The target is formate dehydrogenase from Nitrospirota.

Target sequence: MRCVVKTPLPNGLDDLLVRARPPHGGPPDILRVLHAVHDLCGHIDAQLIPAIAHSQGVTEAEVAGVLSYYPSLNTQAIGRHRVQVCLGETCFANRCDRVVEAIRTKLGIDLGQTTSDGRFTLEPVSCVGNCAVSPSVRIDGALHGRVRPSDVPGLLDHYR

Starting minibinder: HRKPQRLLEYLEKHLYESDSASKELYRKGRKLIREGHRLIVKYMRLKRKGKEHIVDEEFERLIKKLEKIIKKLQ

In silico complex, binder last:
Amino acid sequence: MRCVVKTPLPNGLDDLLVRARPPHGGPPDILRVLHAVHDLCGHIDAQLIPAIAHSQGVTEAEVAGVLSYYPSLNTQAIGRHRVQVCLGETCFANRCDRVVEAIRTKLGIDLGQTTSDGRFTLEPVSCVGNCAVSPSVRIDGALHGRVRPSDVPGLLDHYR
Amino acid sequence: HRKPQRLLEYLEKHLYESDSASKELYRKGRKLIREGHRLIVKYMRLKRKGKEHIVDEEFERLIKKLEKIIKKLQ
């Protein structure tokens, strides 16, 4: 369930902090708090960073640093389908930029954004040594290889 | 660069959810998570200055500690 949480958020954040406490006591660490927010809301709204930093006795820069380090912690609401495009050097040599542009045009969004109807989120990913089928697009974990720009509309139409 | 991230996420998830973790393993795991996050904050600060290599050896030591404790959870 997606949570639309805005500042101020004293009661909502307090509940999250209670749930984030470890079972044997002690204060939660930053990552545990960030995971609790992400699990509840599907993303971490940057407007929560000041409150999270205050709750943890650290600076906002420290919370932002930890948040930026973990790519699994999204900072924008995640659409129903995650479209992941490879931006590695090998994929660029195979004209992945043209596929990315086709996706941006079809969806009307940039990298890191979610469509206004909540259907798709477009994300970059790093190649992890499996670029034999470049250009590739991963949608909801399913890999689609050798994608041409002309393939994009039909590919995306399969994902409601 | 991403190996410490994956190991820290795994430890954080499984340390708190593991019925088999001893109290000593739990305390050791929590200490290691805090150590990792202090190093991450240092790394992110250095990265903004193009000096992230300064902590490479600290991350290698952290990885070894993380791998050892995770093995005990499994």

Every structure here is a computed model, and every binding outcome is a prediction rather than a measurement.

## Mutant 1: F59R

F59R puts a charged arginine in place of a phenylalanine on helix 3 of the starting binder, our first template, which has no reliable placement on the target. The mutant underperforms the template in predicted binding. It can't be placed either, so contacts offer no explanation.

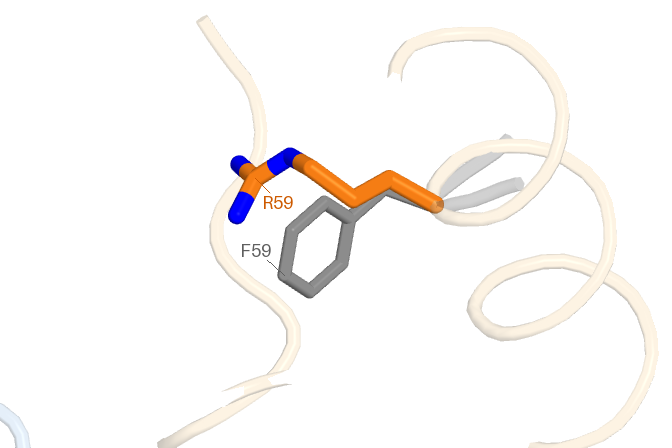
F59R, with the old binder overlaid on the new pose, the old side chain gray and the new one orange; target residues, blue in close-ups, are too distant to appear. Each close-up shows one of several predicted models, with close polar atoms joined by dashes; only those that persist from model to model count as bonds in the text.

## Mutant 2: R30M

R30M removes a positive charge from binder helix 2, where no contacts can be assigned. The calculations indicate that it disfavors complex formation. The pose stays uncertain, as does the reason.

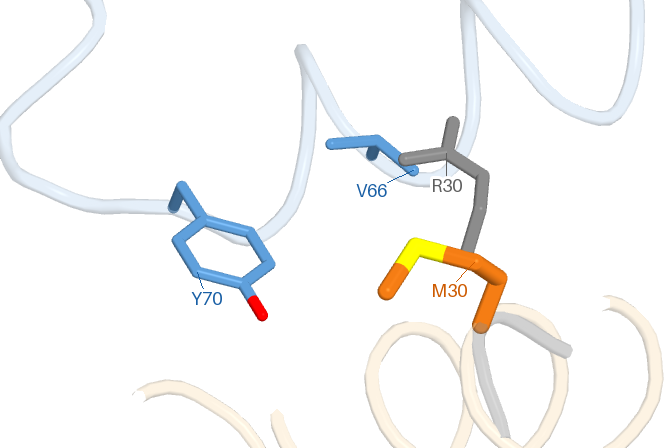
R30M near target V66 and Y70, with the old binder overlaid on the new pose.

## Mutant 3: R2L

R2L swaps another arginine without known contacts, at the start of helix 1, for leucine. It leaves the design about as good a predicted binder as before. There is still no dependable pose, and the template stays.

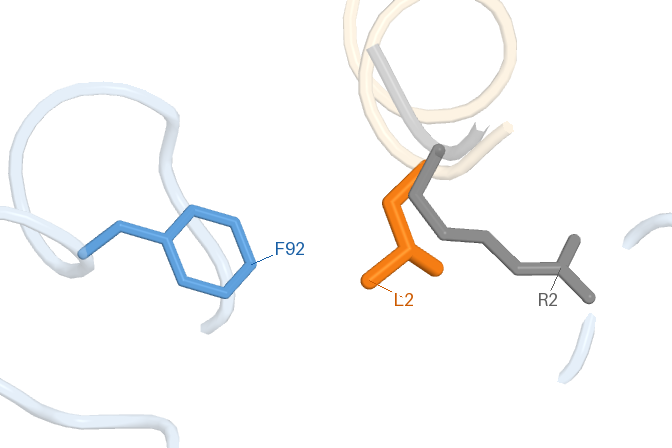
R2L near target F92, with the old binder overlaid on the new pose.

## Mutant 4: L39I

L39I moves a side-chain branch closer to the backbone in helix 2 of the still unplaced binder. The model says this strengthens the interface, and the mutant becomes the template. The binder now has a defined pose, yet I39 makes no consistent contact with the target. The effect may be indirect, perhaps through how the binder's helices fit together.

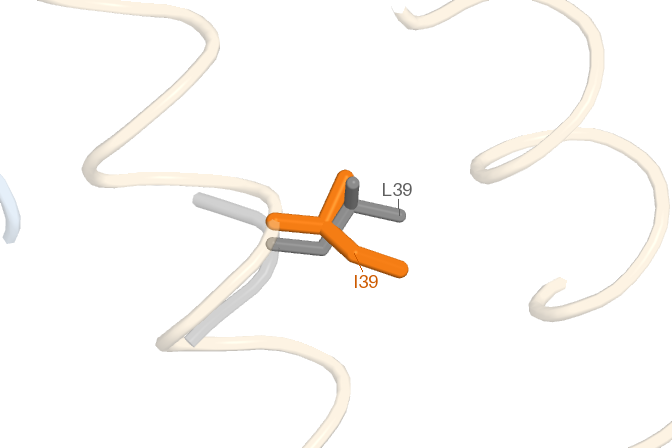
L39I, with no target residue near enough to draw.

## Mutant 5: H37Q

H37Q replaces a helix 2 histidine that rests against target L31, V66 and Y70 and hydrogen-bonds to Y70. Set against the template, its predicted binding is far superior, and the change is kept.

Q37 lies against target I30 and hydrogen-bonds to its backbone. Binder E12 and K13 gain contact with target H35, and binder I40 with target V66, while binder Q5 and M44 lose some contacts. A slender, flexible amide probably reaches that backbone more easily than a ring, letting the binder settle differently.

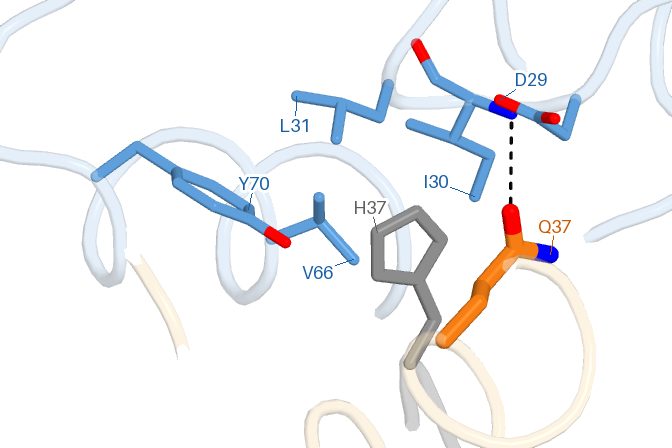
H37Q among target D29, I30, L31, V66 and Y70.

## Mutant 6: I40M

I40M alters a helix 2 residue nestled against target V66, Y69 and Y70. I'd call it a heavy loss for predicted binding. The binder can no longer be placed reliably. Methionine is hydrophobic too, so this patch seems to need isoleucine's branched shape as well as its greasiness.

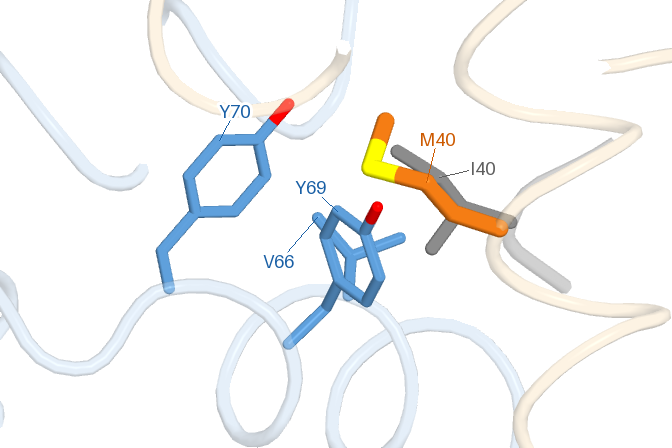
I40M beside target V66, Y69 and Y70.

## Mutant 7: V41I

V41I adds a carbon to a helix 2 side chain touching target E62. The binder bearing it performs like the template in the model, and the change is not kept. I41 also reaches target V66, but helix 1 both gains and loses contacts, so the differences may cancel.

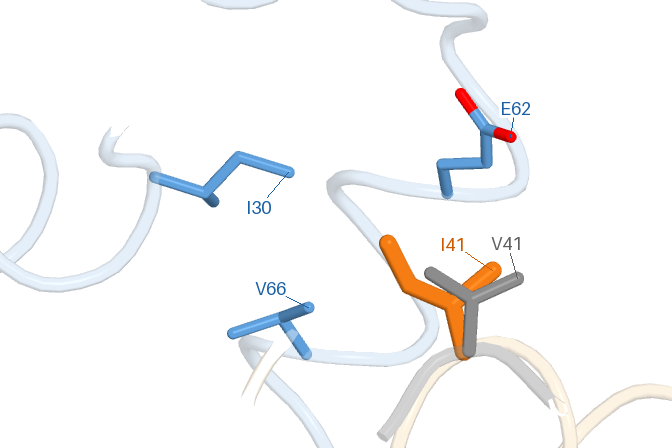
V41I with target I30, E62 and V66.

## Mutant 8: Q5M

Q5M makes a helix 1 side chain nonpolar where it leans on target Y69 and Y70. The calculations indicate that it favors complex formation, so it joins L39I+H37Q in the template.

M5 keeps both tyrosines, adds target P71 and makes a backbone hydrogen bond to Y69. Methionine plausibly suits these rings better than a polar amide does. Binder H1 also gains a hydrogen bond to target Y69, and binder Y16 to target D29, though binder E9 lets go of target H35 and binder E12 loses its salt bridge to target R32.

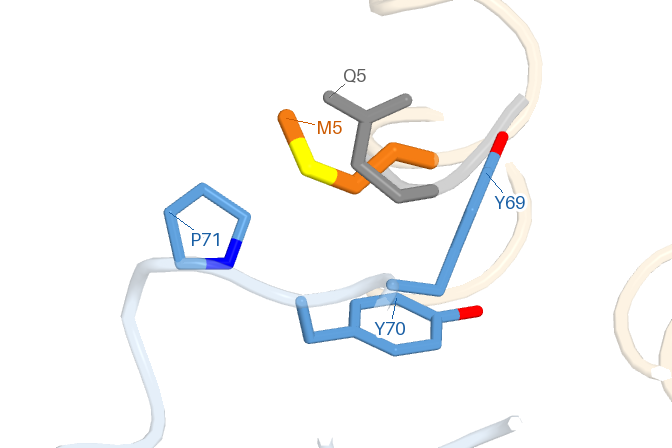
Q5M beside target Y69, Y70 and P71.

## Mutant 9: Y16K

Y16K replaces a helix 1 tyrosine that touches target P22, P23, D29 and R32 and hydrogen-bonds to D29. It leaves the design a weaker predicted binder. K16 finds no lasting partner, and a new salt bridge from binder R30 to target D29 apparently can't make up for the broad ring and its hydroxyl.

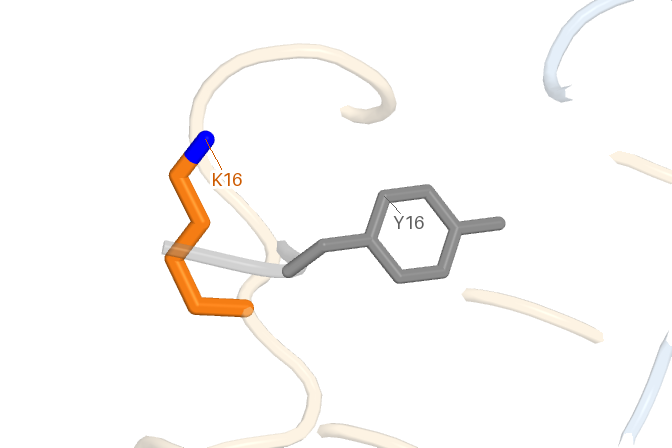
Y16K, with the old binder overlaid on the new pose and no target residue near enough to draw.

## Mutant 10: Y26F

Y26F strips the hydroxyl from a helix 2 tyrosine that sits against target H24. The model says this greatly weakens the interface.

F26 still touches H24 and adds target P23, so its own contacts don't explain the drop. The cause may lie nearby: binder Y16 loses its hold on target P22 and D29, and binder E12 ends up close to the like-charged D29.

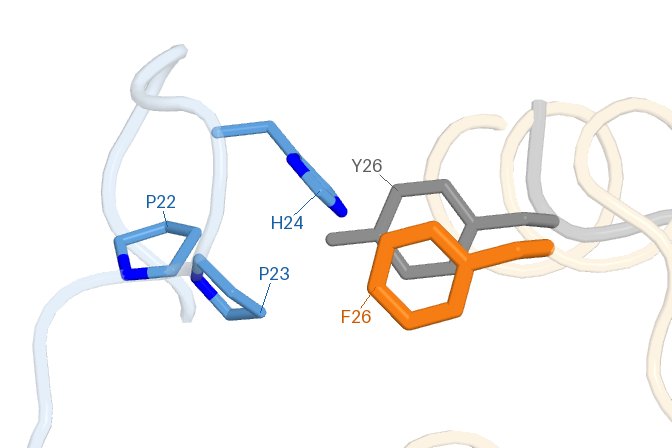
Y26F beside target P22, P23 and H24.

## Mutant 11: R30K

R30K keeps the charge of a helix 2 arginine that, in this template, touches target P22 and hydrogen-bonds to the backbone of target P27. Compared with the template, its computed binding is far inferior.

K30 keeps the hydrogen bond but loses P22, and binder Y16 no longer presses on target D29. Positive charge alone appears insufficient here.

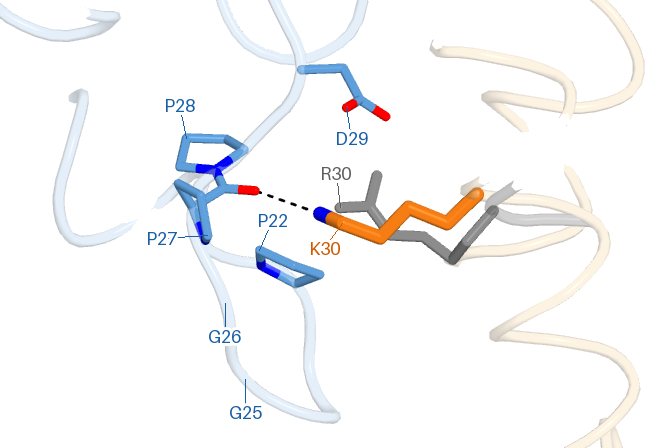
R30K with target P22 and the loop from G25 to D29.

## Mutant 12: E12S

E12S shortens a helix 1 glutamate that lies along target L31 and R32 and hydrogen-bonds to target H35. I'd call it a major setback for predicted binding. S12 gives up those contacts and hydrogen-bonds to target D29 instead. Although new bonds form elsewhere, serine is probably too short to do glutamate's job along the target helix.

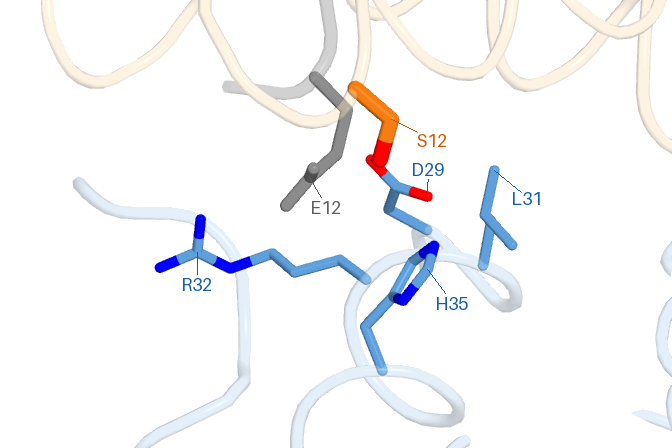
E12S among target D29, L31, R32 and H35.

## Mutant 13: I33W

I33W puts tryptophan on helix 2 where isoleucine meets target D29. The binder bearing it falls far short of the template in the model. No trustworthy pose remains, suggesting there is too little room for so large a ring system.

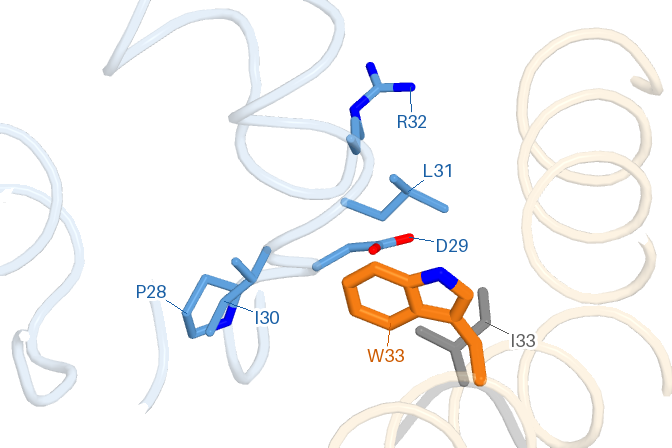
I33W overlaid on the template's pose, with target P28 through R32.

## Mutant 14: Q37F

Q37F replaces the helix 2 glutamine that touches target I30 and bonds to its backbone. The calculations indicate that it strongly disfavors complex formation, and the binder's placement becomes uncertain. Phenylalanine's side chain cannot make that hydrogen bond. Since histidine also trails glutamine, rings seem a poor fit here.

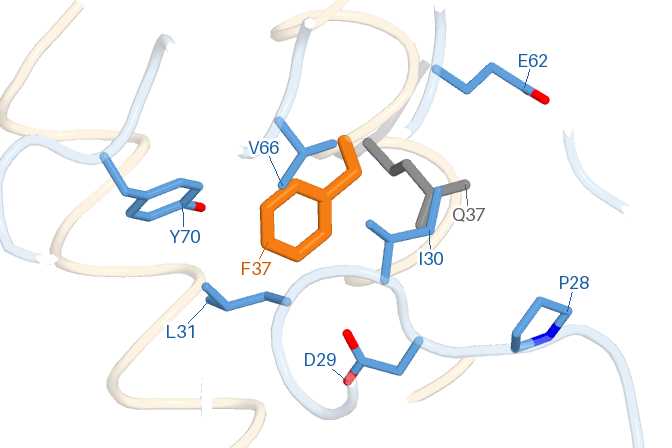
Q37F overlaid on the template's pose, with target P28 through L31, E62, V66 and Y70.

## Mutant 15: R30Y

R30Y puts an aromatic side chain on helix 2 where arginine meets target P22 and the P27 backbone. It leaves the design a much weaker predicted binder.

Y30 retains both contacts, so they don't account for the result, but binder R34 slips off target P27 and binder Y16 no longer rests on target D29. With methionine and lysine also losing, the position may need arginine's combination of reach, charge and a flat tip.

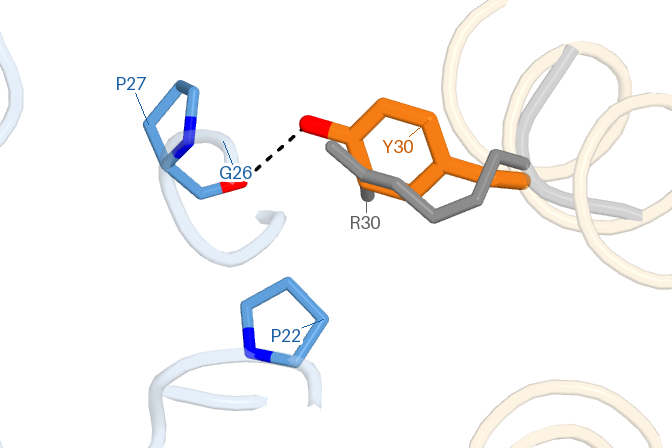
R30Y near target P22, G26 and P27, with the old binder overlaid on the new pose.

## Mutant 16: I40T

I40T brings a smaller, polar side chain to the helix 2 position facing target V66, Y69 and Y70. The model says it sharply weakens the interface. T40 reaches only Y69. Threonine keeps the branching and methionine the hydrophobicity, but the patch appears to want both.

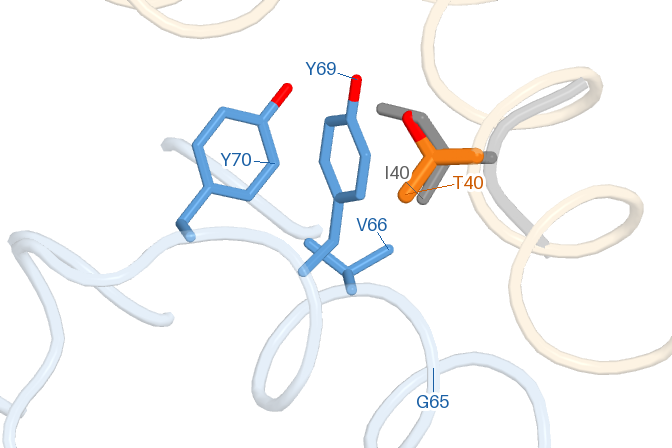
I40T with target G65, V66, Y69 and Y70.

## Mutant 17: M44A

M44A trims a helix 2 methionine that spans target G65, S68 and Y69. Next to the template, its predicted binding is far inferior. A44 touches only G65, so the long side chain is probably needed to cover this stretch of target helix.

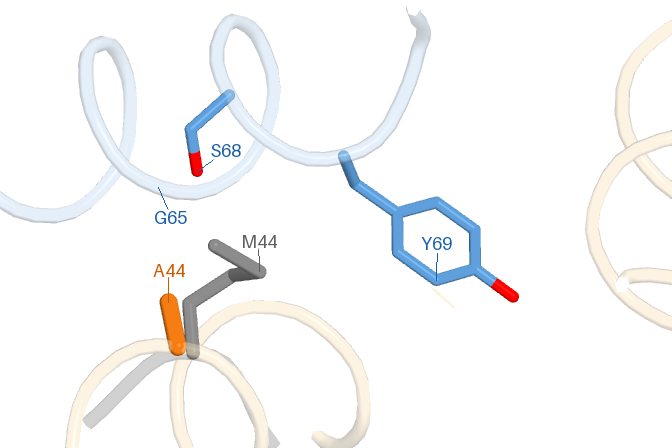
M44A beside target G65, S68 and Y69.

## What this target wants

The best design carries Q5M+H37Q+L39I. Its interface is modeled with confidence, and it is predicted to bind far better than the starting binder.

Final sequence: HRKPMRLLEYLEKHLYESDSASKELYRKGRKLIREGQRIIVKYMRLKRKGKEHIVDEEFERLIKKLEKIIKKLQ

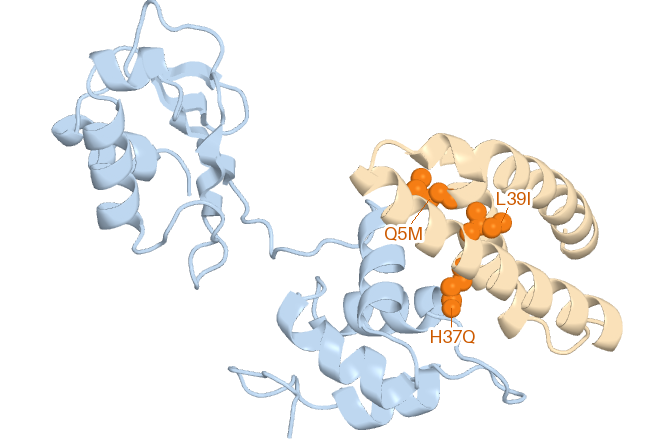
The final complex, with the target pale blue, the binder pale orange and the side chains changed by Q5M+H37Q+L39I as orange spheres.

Around target V66, Y69 and Y70, the predictions favor nonpolar binder side chains of the right shape: methionine at 5, isoleucine at 40 and methionine at 44. Binder Y43 and F59 also rest on target Y69. Binder position 41 accepts valine or isoleucine, and isoleucine at 39 seems to help indirectly.

Along the target loop from P22 to D29 and the helix after it, they favor side chains that combine a snug fit with a hydrogen bond. Binder Q37 and R30 bond to the target backbone at I30 and P27, while binder Y16 and E12 bond to target D29 and H35. Tyrosine at binder position 26 and isoleucine at 33 are also worth keeping.

On the binder, the predictions argue against bulky rings at 33 and 37, shorter side chains at 12, 40 and 44, and lysine at 16. Even conservative-looking changes deserve caution, since Y26F, R30K and I40M each bring a large drop in predicted binding.